Designing a minibinder against a pentapeptide repeat-containing protein

The target is a pentapeptide repeat-containing protein from Gloeobacterales, possibly a single domain of it.

Target sequence: MQQPLAFDVRAFAARFLAQPAPDRLRTLQQLGLSRYSLFLTQMALTPANIVVAARFLGNPDRVKFPDLRGVELAGLDLSGVNWIRGDLSSADLHHCKLIRADLLFVRFDRANLSGADLGGATLNETRWSGTLVDGCHFGTGHGLTAAQRYDLQARGGQFAKGDFANAQP

Starting minibinder sequence: GKEELRRAAEAAIRKHEAILEQAERSGEEDLAENTRSLLEQLRTILKRIESYTEADVAILEEFVASFA

Every structure and every change in binding described here comes from computation, not measurement.

What does p.Glu28Asp/p.Phe67Tyr do to the starting binder?

Prediction: The pair is predicted to improve binding. In a binder loop, Glu28 has no lasting contact with the target, whereas the shorter Asp28 forms a salt bridge with target Arg62. In helix 3, Tyr67 rests against target Arg85 as Phe67 did. The new charge pair is a plausible source of the gain, though neither substitution is tried alone. This design becomes the parent sequence, on which further substitutions are made.

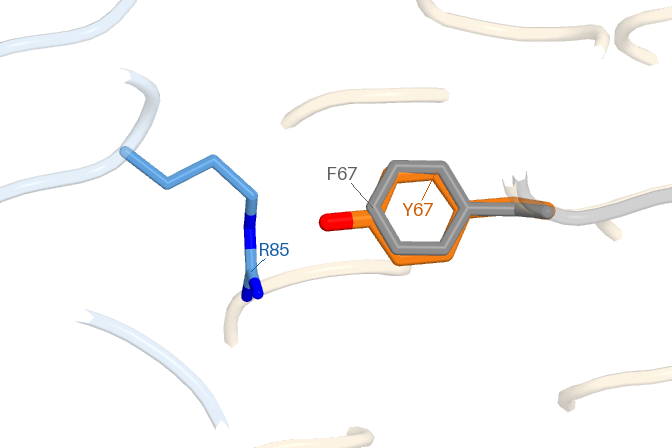
Binder p.Phe67Tyr beside target Arg85, with the old side chain in gray, the new one in orange and the target in blue. Each close-up shows one of several predicted models, with close polar atoms joined by dashes; only those that persist from model to model count as bonds in the text.

How does p.Asn34Gln/p.Phe63Val compare with the parent sequence?

Prediction: It is predicted to impair binding severely, and no reliable bound arrangement emerges. In the parent, Asn34 of helix 2 lies against target Lys64 and hydrogen-bonds to Arg85, while Phe63 of helix 3 covers target Ile84, Arg85, Leu104 and Phe105. Valine is probably too small for that largely hydrophobic patch, and the longer glutamine may misplace its amide. Both are dropped.

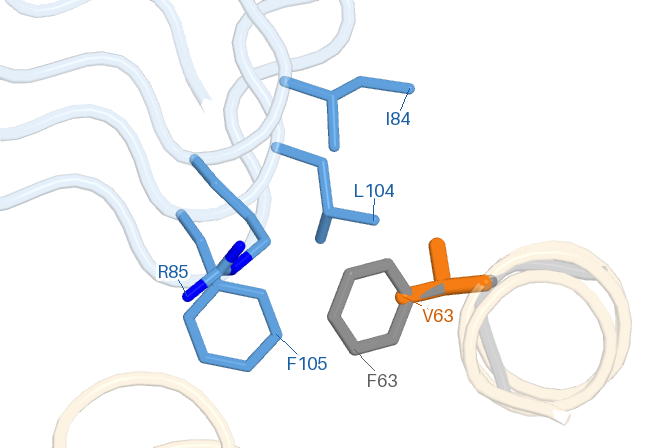
Binder p.Phe63Val with target Ile84, Arg85, Leu104 and Phe105, the variant overlaid on the parent's pose.

What happens with p.Leu38Gln, in helix 2?

Prediction: This substitution alone is predicted to impair binding greatly. Leu38 sits against target Arg85, which Gln38 only grazes, and a new hydrogen bond from binder Ser37 to that arginine does not compensate. Arginine has a hydrocarbon stem beneath its charged tip, which may explain why a nonpolar neighbor suits it. Leu38 stays.

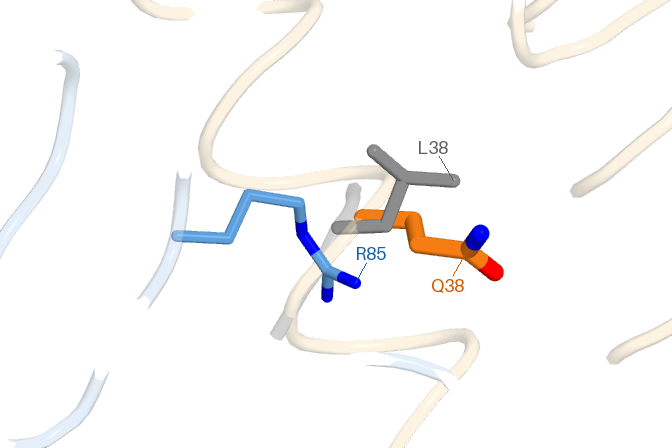
Binder p.Leu38Gln next to target Arg85.

What is the effect of p.Leu31Met/p.Arg48Gln/p.Tyr67Arg?

Prediction: The trio is predicted to impair binding heavily, and the binder adopts a different pose. Leu31's faint contact with target Arg62 disappears with methionine. Binder residue 48, in helix 2, trades a salt bridge with target Glu125 for packing against Thr46 and Pro47. Residue 67 leaves target Arg85 and merely skims Ala18, Gln19 and Pro20. Losing a charge pair and placing one arginine beside another could both disfavor the original site. The parent sequence stands.

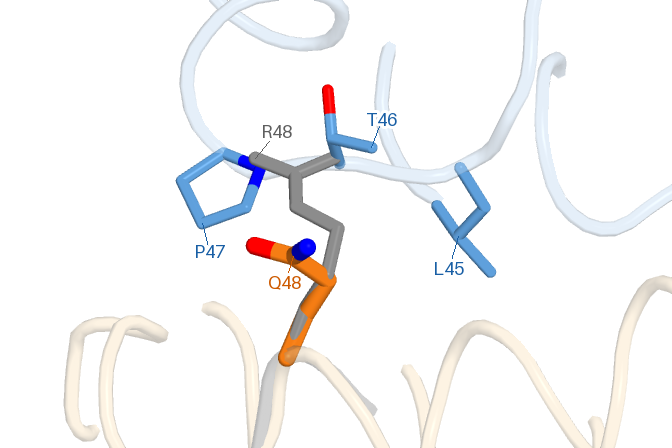
Binder p.Arg48Gln with target Leu45, Thr46 and Pro47, the old binder overlaid on the new pose.

How does the binder respond to p.Ser37Trp/p.Leu38Trp?

Prediction: These substitutions are predicted to impair binding sharply, leaving no dependable model of the complex. In the parent's helix 2, Ser37 brushes target Arg85 and Leu38 leans on it. Adjacent indole rings may be more than this space can hold, and the design is set aside.

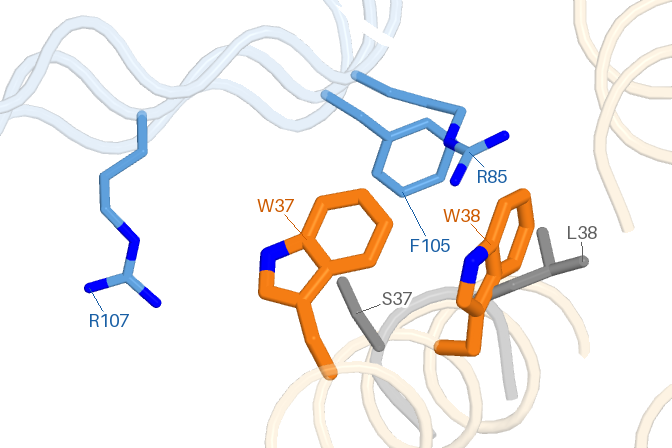
Binder p.Ser37Trp/p.Leu38Trp with target Arg85, Phe105 and Arg107.

What follows from p.Arg48Lys/p.Ile59Arg?

Prediction: Binding is predicted to stay about the same. Lys48 preserves the salt bridge with target Glu125 and also lies against it. In helix 3, Ile59 contacts target Leu104 and Thr122; Arg59 keeps Thr122 but exchanges Leu104 for a salt bridge with Asp102. The added charge pair may simply offset the lost hydrophobic contact. The parent sequence is kept.

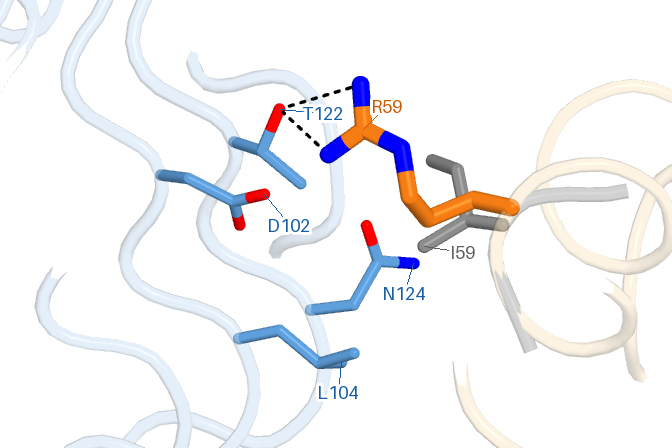
Binder p.Ile59Arg among target Asp102, Leu104, Thr122 and Asn124.

Where does p.Asp30Thr/p.Ile59Met leave the design?

Prediction: It is predicted to impair binding substantially, and the binder cannot be placed with confidence. Asp30, in helix 2, has only a glancing contact with target Arg62 in the parent, while Ile59 rests on target Leu104 and Thr122. Threonine removes a negative charge near an arginine, and methionine is more flexible than isoleucine, but these contacts do not explain so large a loss. Neither is retained.

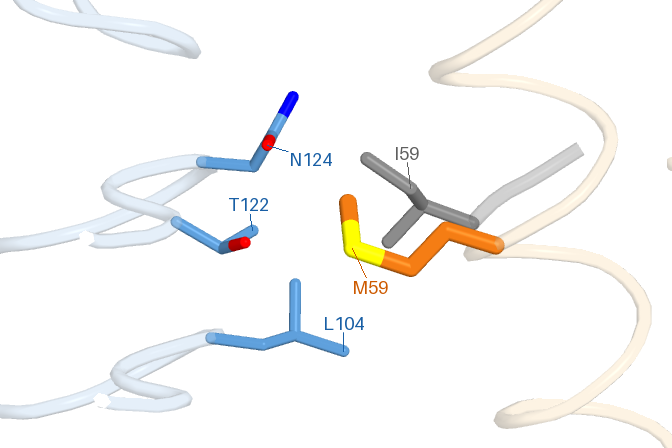
Binder p.Ile59Met with target Leu104, Thr122 and Asn124.

What about p.Asp28Glu/p.Ile45Tyr/p.Ala55Leu?

Prediction: Together they are predicted to impair binding severely, with no trustworthy pose. In the parent, Asp28 pairs with target Arg62, Ile45 of helix 2 meets target Phe105, and Ala55 of helix 3 just reaches target His142. Every replacement is larger, and tyrosine might crowd Phe105, but the culprit cannot be singled out. The parent sequence carries on.

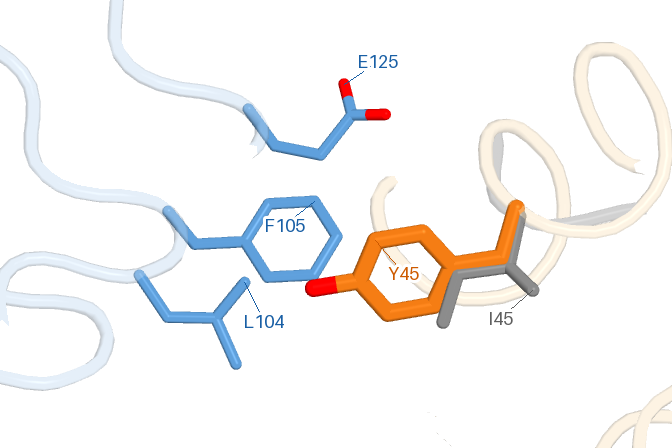
Binder p.Ile45Tyr with target Leu104, Phe105 and Glu125, the variant overlaid on the parent's pose.

What does p.Ser37Gln do in helix 2?

Prediction: On its own, it is predicted to improve binding. Serine lightly touches target Arg85, and glutamine extends that light contact to target Phe65. Elsewhere, binder Leu60 settles against target Leu104. A longer, slim polar side chain may help seat the binder, though the direct contacts remain tenuous. This design is the new parent sequence.

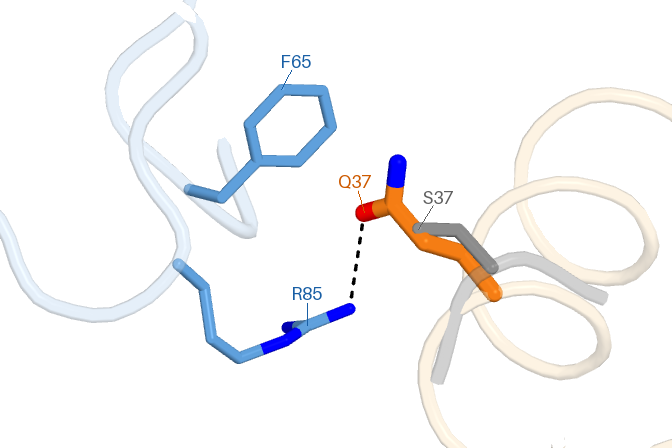
Binder p.Ser37Gln near target Phe65 and Arg85.

How does p.Asn34Tyr/p.Arg48His/p.Ile59Phe fare?

Prediction: The combination is predicted to impair binding greatly, and the binder docks differently. Residue 34 leaves target Lys64 and Arg85 for Pro20 and Asp23, hydrogen-bonding to the latter. Residue 48 moves from target Glu125 to Thr46 and Pro47, and residue 59 from target Thr122 and His142 to Asp8 and Ala11. Histidine is shorter than arginine and mostly uncharged, so it probably cannot sustain the salt bridge, while the other new rings may fit the original site poorly. None is carried forward.

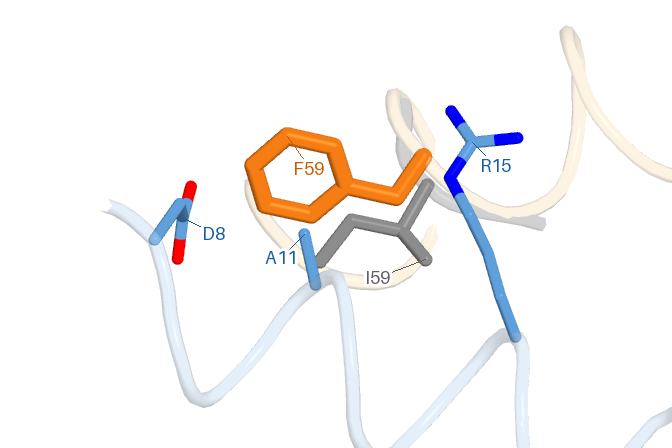
Binder p.Ile59Phe with target Asp8, Ala11 and Arg15, the old binder overlaid on the new pose.

What comes of p.Glu21Ala/p.Ala55Lys/p.Leu60Phe?

Prediction: This design is predicted to improve binding. Residue 21, in helix 1, has no persistent target contact in either form. In helix 3, Lys55 lies against target His142, which alanine scarcely reached, and Phe60 extends leucine's contact with target Leu104 to Phe105, Asn124 and Glu125.

Other binder residues adjust too. Asn34 gains a backbone hydrogen bond with target Arg85, Asp56 hydrogen-bonds to target His142, and Ile59 contacts target Leu104, while Tyr52 loses its hydrogen bond to target Glu125. Broader coverage by the ring and the lysine is a likely explanation, though the credit cannot be divided. All three substitutions enter the parent sequence.

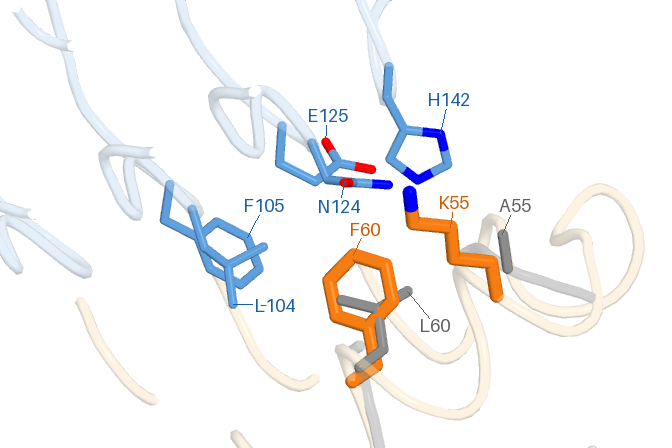
Binder p.Ala55Lys/p.Leu60Phe with target Leu104, Phe105, Asn124, Glu125 and His142.

What is the result of p.Arg48Lys/p.Ile59Leu?

Prediction: The pair is predicted to leave binding essentially unchanged. Lysine again maintains the packing and salt bridge with target Glu125. Leu59 keeps isoleucine's contacts with target Leu104 and Thr122 and adds Asn124, but binder Phe60 loses touch with that asparagine and binder Asp56 loses its hydrogen bond to target His142. Contacts seem to be redistributed without net benefit, so the parent sequence remains.

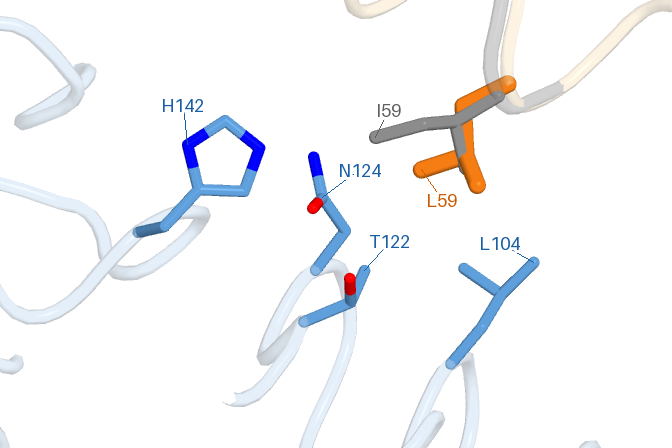
Binder p.Ile59Leu among target Leu104, Thr122, Asn124 and His142.

How does p.Ile45Val/p.Arg48Leu affect the complex?

Prediction: It is predicted to impair binding heavily, and the pose shifts. The shorter Val45 loses isoleucine's contact with target Phe105. Leu48 cannot form a salt bridge with target Glu125 and ends up grazing Asp8. Binder Asn34 also loses its hydrogen bonds to target Arg85, and Ile59 comes away from target Leu104. Removing neighboring anchors on helix 2 may loosen the whole interface. The design is discarded.

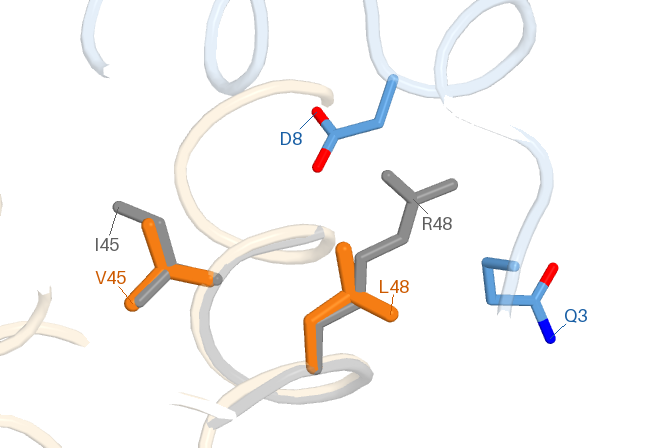
Binder p.Ile45Val/p.Arg48Leu with target Gln3 and Asp8, the old binder overlaid on the new pose.

What happens when p.Asn34Gln/p.Gln41Asn swaps the amides of helix 2?

Prediction: The swap is predicted to impair binding drastically, and no convincing pose results. In the parent, both residues hydrogen-bond to target Arg85, with Asn34 also touching target Lys64 and Gln41 lying along target Arg85 and Phe105. The functional groups are unchanged, but one side chain grows and the other shrinks, suggesting that reach matters at one or both positions. The original amides stay.

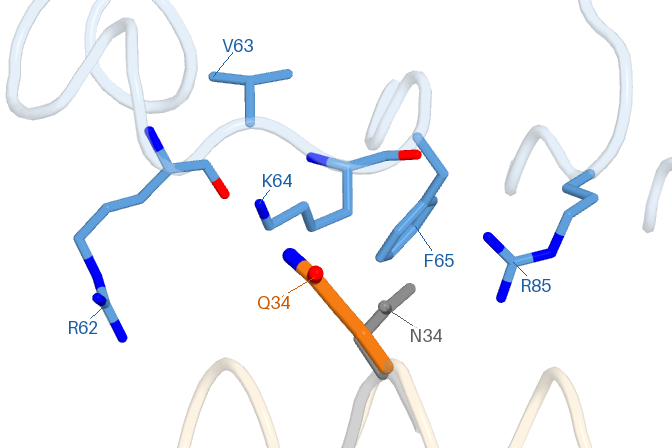
Binder p.Asn34Gln with target Arg62, Val63, Lys64, Phe65 and Arg85, the variant overlaid on the parent's pose.

What does p.Leu38Ile/p.Asp56Leu/p.Phe63Trp bring?

Prediction: It is predicted to impair binding sharply, and the binder's placement becomes uncertain. Isoleucine branches closer to the backbone than Leu38, which rests on target Arg85. Leucine cannot reproduce Asp56's hydrogen bonds from helix 3 to target Asn124 and His142. Tryptophan may overfill Phe63's place against target Ile84, Arg85, Leu104 and Phe105. Any of these could be responsible, and none is adopted.

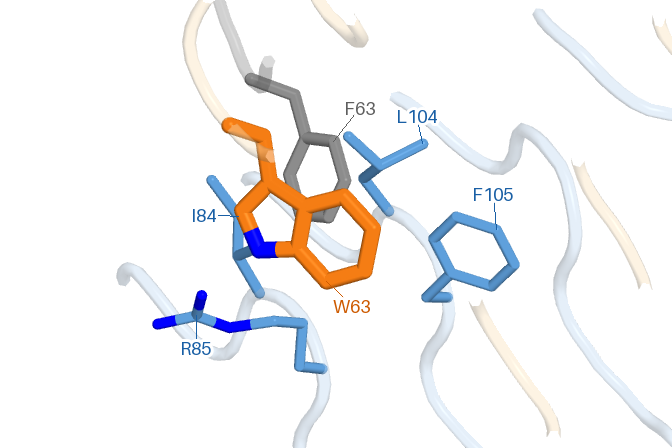
Binder p.Phe63Trp with target Ile84, Arg85, Leu104 and Phe105.

How does p.Asp30Gln/p.Glu40Trp turn out?

Prediction: These helix 2 substitutions are predicted to impair binding. Residue 30 only skims target Arg62 in either form, but Glu40's salt bridge with target Arg127 vanishes, and Trp40 finds no stable partner. Binder Tyr67 gains a hydrogen bond to target Arg85 as Asn34 loses its backbone one. Removing negative charges near target arginines may account for the decline. The parent sequence is unchanged.

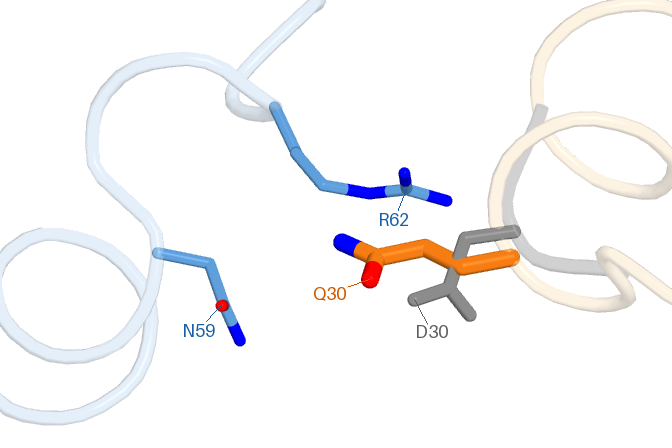
Binder p.Asp30Gln near target Asn59 and Arg62.

What is the effect of p.Asp28Glu/p.Tyr67Phe, which restores two starting residues?

Prediction: The reversal is predicted to impair binding greatly. Asp28's salt bridge with target Arg62 dwindles to a slight touch with glutamate, while either ring at binder position 67 lies against target Arg85. This fits the idea that aspartate better positions the loop's charge, although tyrosine's hydroxyl may contribute too. Asp28 and Tyr67 are kept.

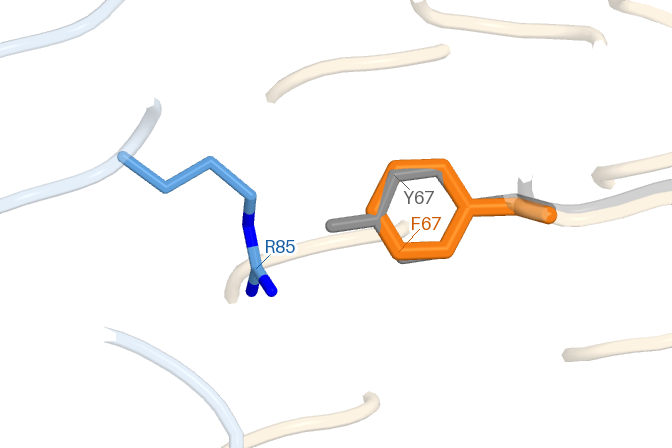
Binder p.Tyr67Phe beside target Arg85.

What does p.Gln22Glu/p.Glu62Arg do?

Prediction: The pair is predicted to improve binding. Neither binder residue 22, in helix 1, nor binder residue 62, in helix 3, holds a contact with the target before or after, so the contacts do not explain the gain. An effect on helix stability or charge distribution is possible. Both substitutions are carried forward.

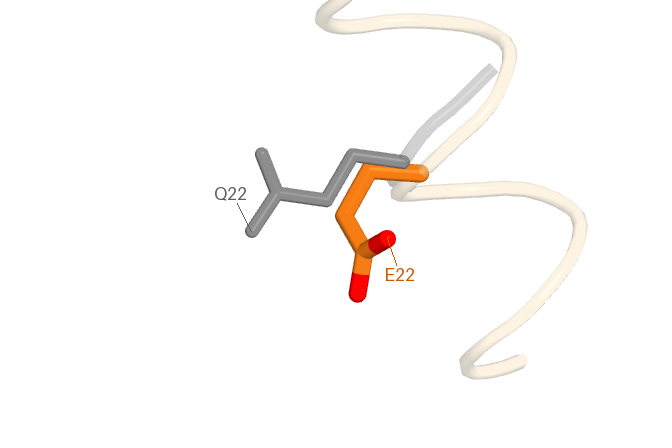
Binder p.Gln22Glu, with no target residue close enough to be drawn.

That design is the best overall. It carries p.Glu21Ala/p.Gln22Glu/p.Glu28Asp/p.Ser37Gln/p.Ala55Lys/p.Leu60Phe/p.Glu62Arg/p.Phe67Tyr and is predicted to bind far better than the starting binder, through a confidently modelled interface in which Gln37 now hydrogen-bonds to target Arg85.

Final sequence: GKEELRRAAEAAIRKHEAILAEAERSGDEDLAENTRQLLEQLRTILKRIESYTEKDVAIFERFVASYA

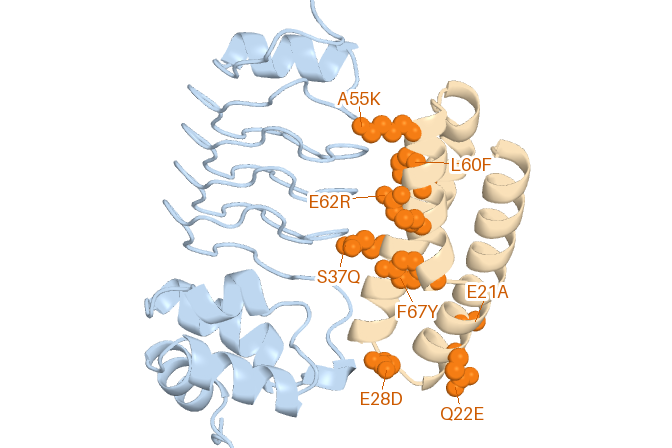
The whole final complex, with the target in pale blue, the binder in pale orange and side chains that differ from the start as orange spheres.

The predictions favor a binder that lays helices 2 and 3 across the target's loops and surrounds target Arg85 with mixed chemistry: hydrogen-bonding amides at Asn34, Gln37 and Gln41, and packing from Leu38, Phe63 and Tyr67. Next door, target Leu104 and Phe105 are best served by nonpolar side chains, namely binder Ile45, Phe60 and Phe63. Binder position 59 has some latitude, since designs with leucine or arginine hold level, though those with methionine or phenylalanine fall far behind.

Around this center, the models favor binder Asp28 opposite target Arg62, arginine or lysine at binder position 48 opposite target Glu125, binder Asp56 hydrogen-bonding to target Asn124, and binder Lys55 against target His142.

The predictions argue most directly against glutamine in place of binder Leu38. They also discourage losing the positive charge at binder position 48, removing the acids at 30 and 40, resizing the side chains at 34, 41, 45 or 63, and putting tryptophan beside target Arg85. Those warnings come from combined substitutions, so each is less certain on its own.